Engineer: The target is a 4'-phosphopantetheinyl transferase superfamily protein from Brevibacterium antiquum: MLNAADQPILTGAAREPLWSQGFLGSITHSRGWCKVAVAQEGVLDYLGIDVEVAALIPENVARTIHSPDELRNAADQVQLADLTSVVIFSAKESVFKAYFQATTIKLAFSQIHMTLDGDGSFWASLAHSDLPSRFSSIAGAWTISEGYVMTAAFQLKS

The starting design is a 63-residue minibinder: MLKILKKVKVKYDDKNFTVYFLIDDDKDPYIAIKTEDGKVYPFAPTGDGSFDWEEVKDVIEEE

How does it sit?

Analyst: Its strands lie across a largely hydrophobic target sheet. Binder Val8 meets target Gly120, Ser121 and Ala141, while binder Phe21 reaches from target Ala141 to Met150. Binder Val10, Phe17, Val19 and Ile33 surround target Phe154, and binder Lys3 and Lys27 form salt bridges with target Glu146. These structures and all effects on binding come from a computer model's assessment of the interface, not from measurement. Each mutant is compared with the incumbent, the best design so far.

Engineer: What does D13E do?

Analyst: It is predicted to be tolerated, and the incumbent stays. Binder Asp13 sits in a loop with no stable target contact. Glutamate keeps the charge and adds reach, but only grazes target Ser158.

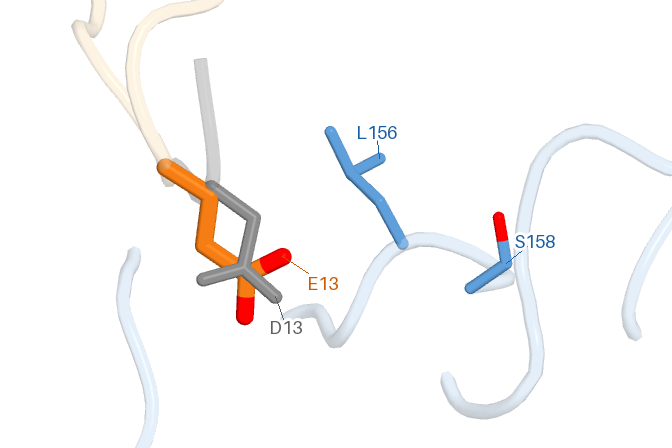
D13E near target Leu156 and Ser158, with the old side chain in gray, the new one in orange and target residues in blue. Only one of the repeated predictions is pictured each time, with dashes for its possible hydrogen bonds; the text goes by what most predictions agree on, which may be fewer bonds.

Engineer: And T46N with S50D?

Analyst: The modelled interaction is about the same, so neither is kept. Both binder loop positions lack a lasting target contact before and after, which probably explains why exchanging polar side chains matters little.

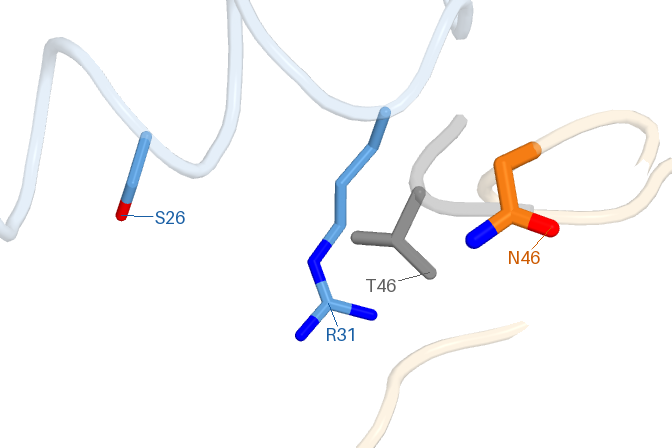
T46N with target Ser26 and Arg31.

Engineer: How about I31R with Y41N?

Analyst: The pair is predicted to leave binding much as it is, and is not adopted. In the binder's third strand, Ile31 rests on target Ile49 and Ala152. Arginine keeps the Ile49 contact and hydrogen bonds to the backbone of target Asp50. In the fourth strand, Tyr41 only brushes target Glu41, whereas asparagine lies against Glu41 and Val43. Binder Lys57 also gains a salt bridge to Glu41, so new polar contacts need not bring a net gain.

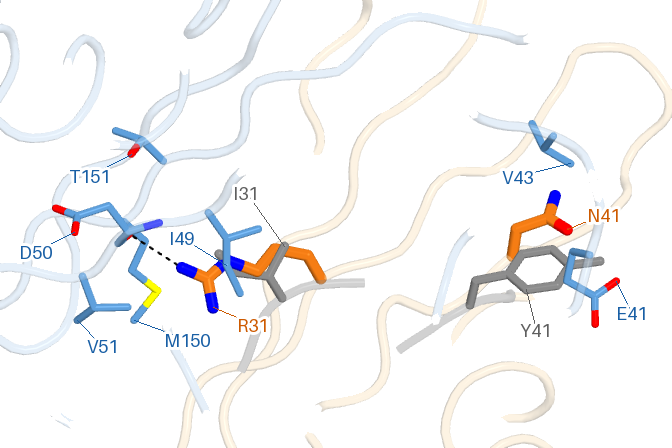
I31R and Y41N with target Glu41, Val43, Ile49 and Asp50.

Engineer: What happens with L5F, D13T and F43E?

Analyst: The modelled interaction gets weaker, and the mutant is dropped. Phe43, in the binder's fourth strand, contacts target Cys34, Val38 and Leu47, but glutamate holds none of that nonpolar patch. In the first strand, replacing Leu5 with phenylalanine trades target Glu146 for Thr143 and Met150. Binder Thr13 stays unengaged. The pose shifts and the binder's Lys3 salt bridge disappears. Losing the Phe43 ring is a plausible cause, though L5F may contribute.

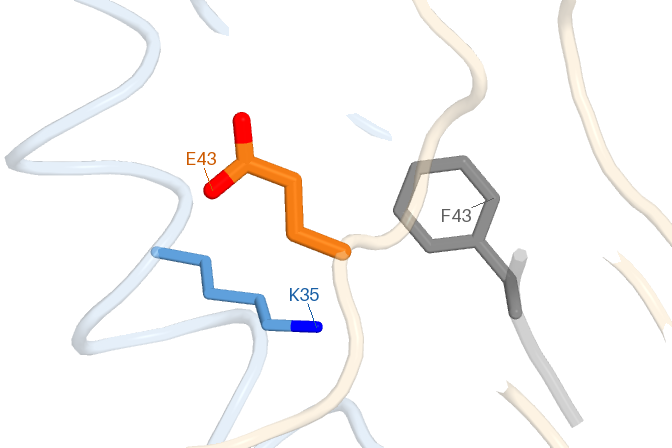
F43E near target Lys35, with the old binder overlaid on the new pose.

Engineer: And L5Y alone?

Analyst: It is predicted to weaken binding, so leucine stays. Binder Leu5 lies against target Ser145 and Glu146, while tyrosine keeps only Ser145. The binder shifts, losing its Lys3 salt bridge and the contacts of its Lys15 and Pro29 with target Leu156 and Val51, respectively. The ring may be too bulky for the original seating.

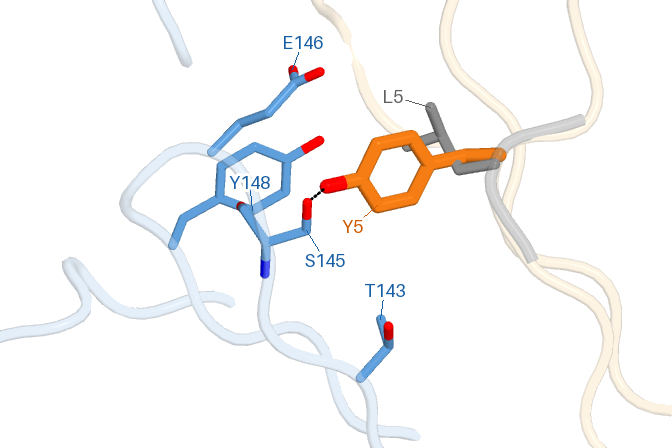
L5Y beside target Thr143, Ser145, Glu146 and Tyr148, with the old binder overlaid on the new pose.

Engineer: What about Y12R with F43W?

Analyst: This mutant is predicted to be tolerated, without displacing the incumbent. Replacing first-strand Tyr12 with arginine keeps target Trp123, gives up Ala139, Gln155 and Leu156, and adds a hydrogen bond to Ser137. Binder Trp43 covers target Val38, Ala39, Leu44 and Leu47, suggesting that this greasy patch accepts a larger aromatic ring.

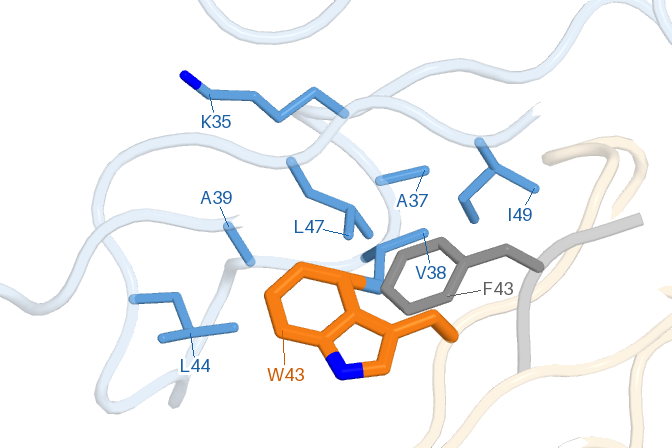
F43W among target Val38, Ala39, Leu44 and Leu47.

Engineer: How does V8L fare?

Analyst: It is predicted to diminish binding and is discarded. At this first-strand position, both side chains touch target Gly120, Ser121 and Ala141, so the contacts do not explain the loss. Valine's compact shape and preference for strands may matter.

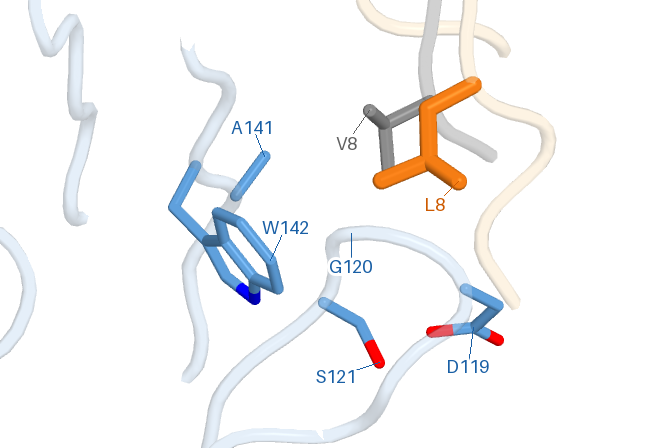
V8L against target Gly120, Ser121 and Ala141.

Engineer: And V8F with D13E and S50D?

Analyst: The combination is predicted to be damaging, and the incumbent stands. Of valine's partners, binder Phe8 retains only target Ala141. The pose moves, separating binder Lys6, Val19 and Ile31 from target Thr143, Ala141 and Ala152, respectively. The loop mutations make little or no contact and are tolerated in earlier mutants, so bulk at position 8 is the likely problem.

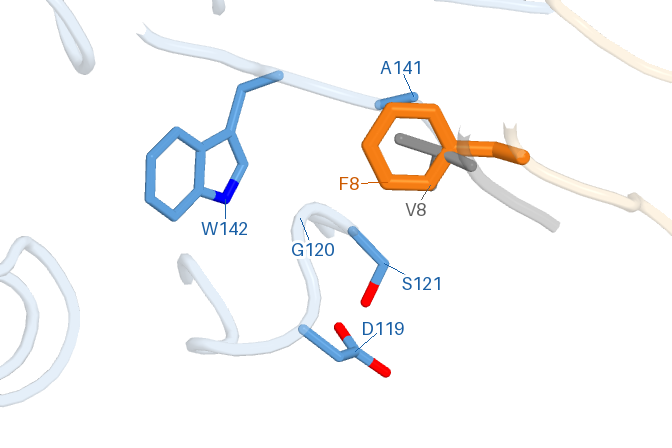
V8F with target Gly120, Ser121 and Ala141.

Engineer: What does P45E give?

Analyst: Predicted binding hardly changes, so it is not retained. Binder Pro45 is a loop residue without a consistent partner, and glutamate merely skims target Trp33 and Cys34.

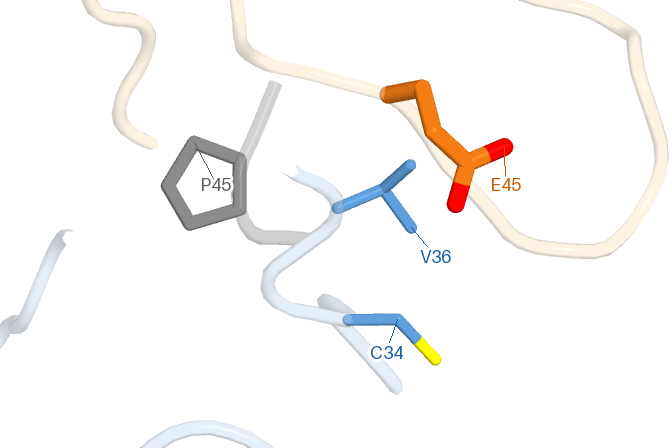
P45E near target Cys34 and Val36, with the old binder overlaid on the new pose.

Engineer: How about K11P with P45A?

Analyst: The modelled interaction gets stronger, and this mutant becomes the incumbent. Neither original residue engages the target steadily. Pro11, in the binder's first strand, now grazes target Ala139, and binder Ala45 grazes target Trp33, while binder Lys15 leaves target Leu156. Such faint contacts do not account for the gain. Moving prolines around may alter the backbone's preferred shape, but neither mutation can be credited alone.

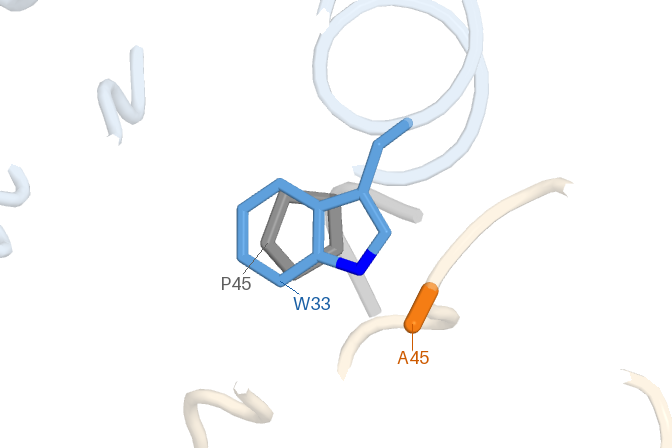
P45A near target Trp33, with the old binder overlaid on the new pose.

Engineer: And F17V with A45D?

Analyst: They are predicted to be neutral together and are left out. In the binder's second strand, valine still reaches target Phe154 and Leu156 as Phe17 does, so a smaller hydrophobic residue appears sufficient. Binder Asp45 meets target Ser30 in place of alanine's light touch on Trp33.

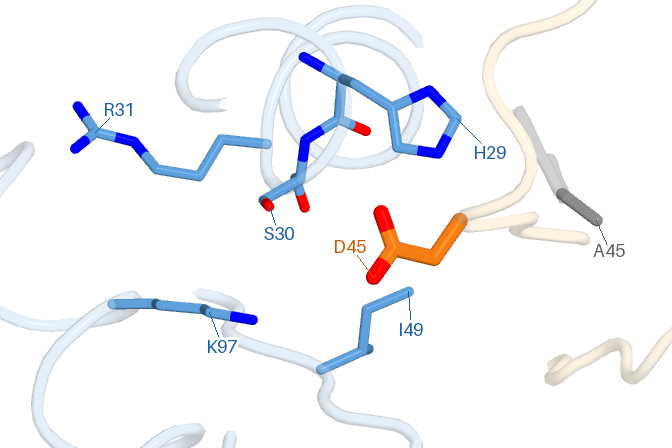
A45D near target His29, Ser30 and Arg31, with the old binder overlaid on the new pose.

Engineer: What happens with P29L?

Analyst: It is predicted to strengthen binding and joins the incumbent. Like proline, this third-strand leucine sits against target Val51 and Met150, and binder Ala44 now meets target Ile49. Leucine may fill the hydrophobic surface better, or suit the strand better than proline's constrained backbone.

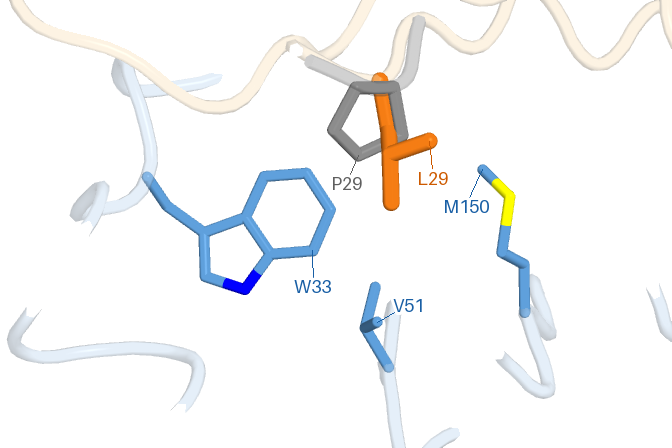
P29L with target Trp33, Val51 and Met150.

Engineer: And I31V?

Analyst: The modelled interaction holds roughly level, leaving the incumbent in place. The shorter side chain scarcely reaches isoleucine's partners, target Ile49 and Ala152. Binder Phe21 picks up Ala152 and binder Val10 gains target Ser121, which may compensate.

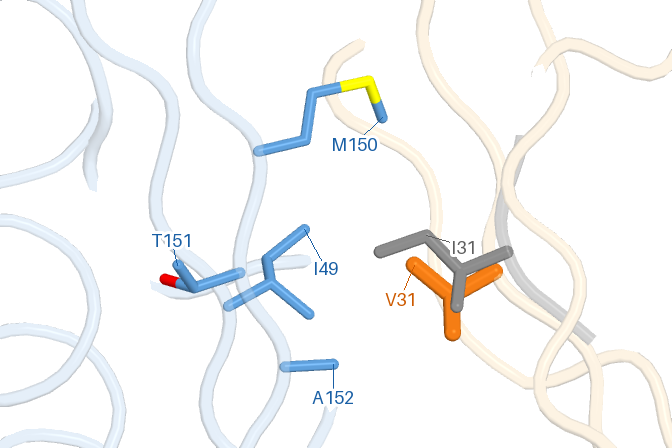
I31V beside target Ile49 and Ala152.

Engineer: What about F21L with L29Y?

Analyst: The pair is predicted to be severely damaging and is rejected. In the incumbent, second-strand Phe21 spans target Ala141, Trp142, Thr143 and Met150, and binder Leu29 covers target Val51 and Met150. The mutant cannot be placed reliably, so its contacts are unknown. Shrinking a central residue while enlarging a nearby one could spoil the fit around Met150.

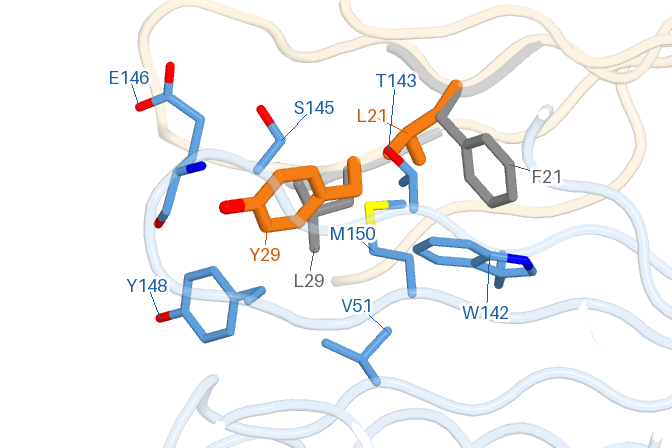
L29Y and F21L near target Val51, Trp142, Thr143 and Met150, with the mutant overlaid on the earlier design's pose.

Engineer: How do F21Y and F43I fare?

Analyst: The modelled interaction gets much weaker, so both are dropped. Binder Tyr21 hydrogen bonds to the backbone of target Ala141 but loses Trp142. Binder Ile43 touches target Val38 and Leu47, where the incumbent's phenylalanine covers Ala39, Leu44 and Leu47. Binder Leu29 and Ile31 also lose target Val51 and Ala152, respectively. The added hydroxyl may disturb the central packing, the lost ring may cost coverage, or both.

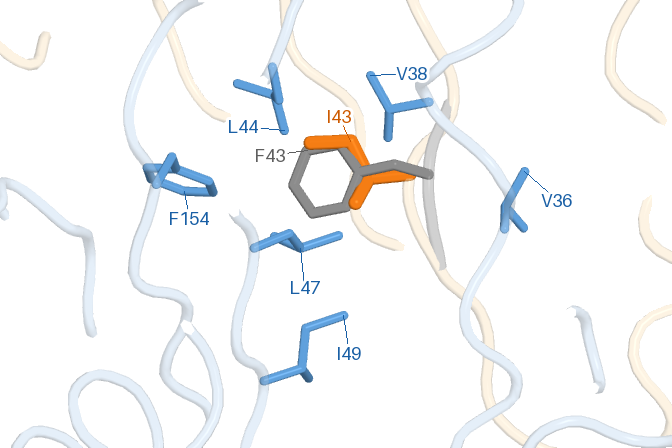
F43I near target Val38, Leu44 and Leu47, with the old binder overlaid on the new pose.

Engineer: And I31V, A45M and W53L together?

Analyst: They are predicted to boost binding, and all three are carried forward. Where binder Ala45 only brushes target Trp33, the long, flexible methionine settles onto target Ile49, Val51 and Met150. Binder Val31 again makes only light contact, and replacing Trp53 in the binder's helix removes a faint touch on target Val38. Binder Leu5 gains target Met150, while the binder's Lys27 salt bridge is lost. With I31V neutral alone, methionine's hydrophobic packing is the likeliest explanation, though no mutant isolates it.

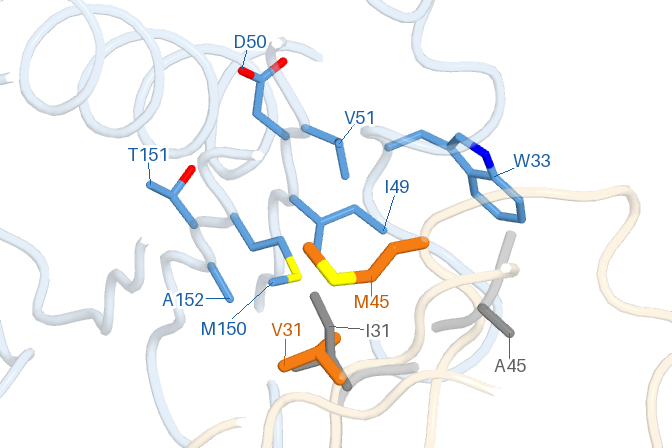
A45M and I31V with target Ile49, Val51, Met150 and Ala152.

Engineer: What do F17K, Y41W and M45R do?

Analyst: They are predicted to diminish binding sharply, and the incumbent is unchanged. Binder Arg45 gives up methionine's packing and only skims target Cys34, Lys35 and Ile49. Binder Lys17 keeps target Leu156 but loses Phe154, while binder Trp41 meets target Val43 just as tyrosine does. Putting charges at two hydrophobic contacts probably hurts, but their shares cannot be separated.

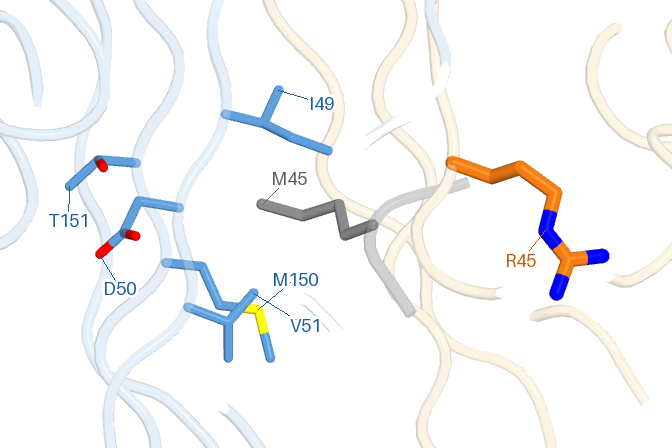
M45R with target Ile49, Asp50, Val51 and Met150.

Engineer: Which design comes out best overall?

Analyst: The incumbent carrying K11P, P29L, I31V, P45M and W53L relative to the start, with a far stronger modelled interaction and a confidently predicted interface: MLKILKKVKVPYDDKNFTVYFLIDDDKDLYVAIKTEDGKVYPFAMTGDGSFDLEEVKDVIEEE

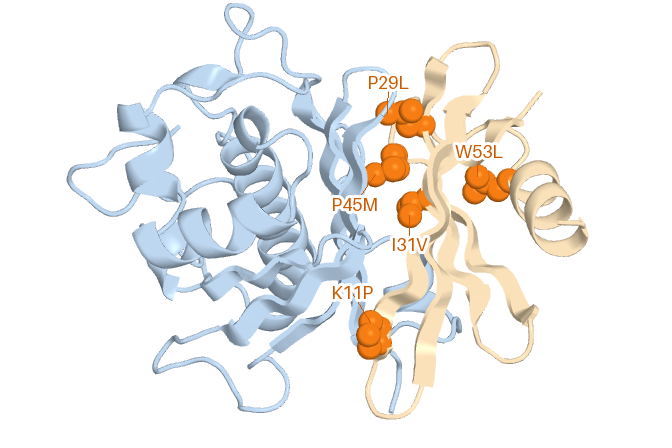
The final complex, with the target in pale blue, the binder in pale orange and side chains that differ from the start as orange spheres.

Engineer: So what does this target want from a binder?

Analyst: The predictions favor well-fitted hydrophobic coverage of its sheet. That means phenylalanine at binder position 21, over target Ala141 to Thr143 and Met150, with leucine at 29 and probably methionine at 45 covering the patch formed by target Ile49, Val51 and Met150. They favor an aromatic residue at binder position 43 near target Leu44 and Leu47, and nonpolar side chains around target Phe154, where binder position 17 appears to accept phenylalanine or valine. Binder positions 8 and 5 do best with valine and leucine, respectively.

They disfavor extra bulk at those two positions. Combined mutants also argue, less directly, against replacing binder Phe21 or exchanging binder Phe17, Phe43 or Met45 for charged residues. Polar swaps in loops that hardly reach the target change little, and an added hydrogen bond or salt bridge does not guarantee stronger predicted binding.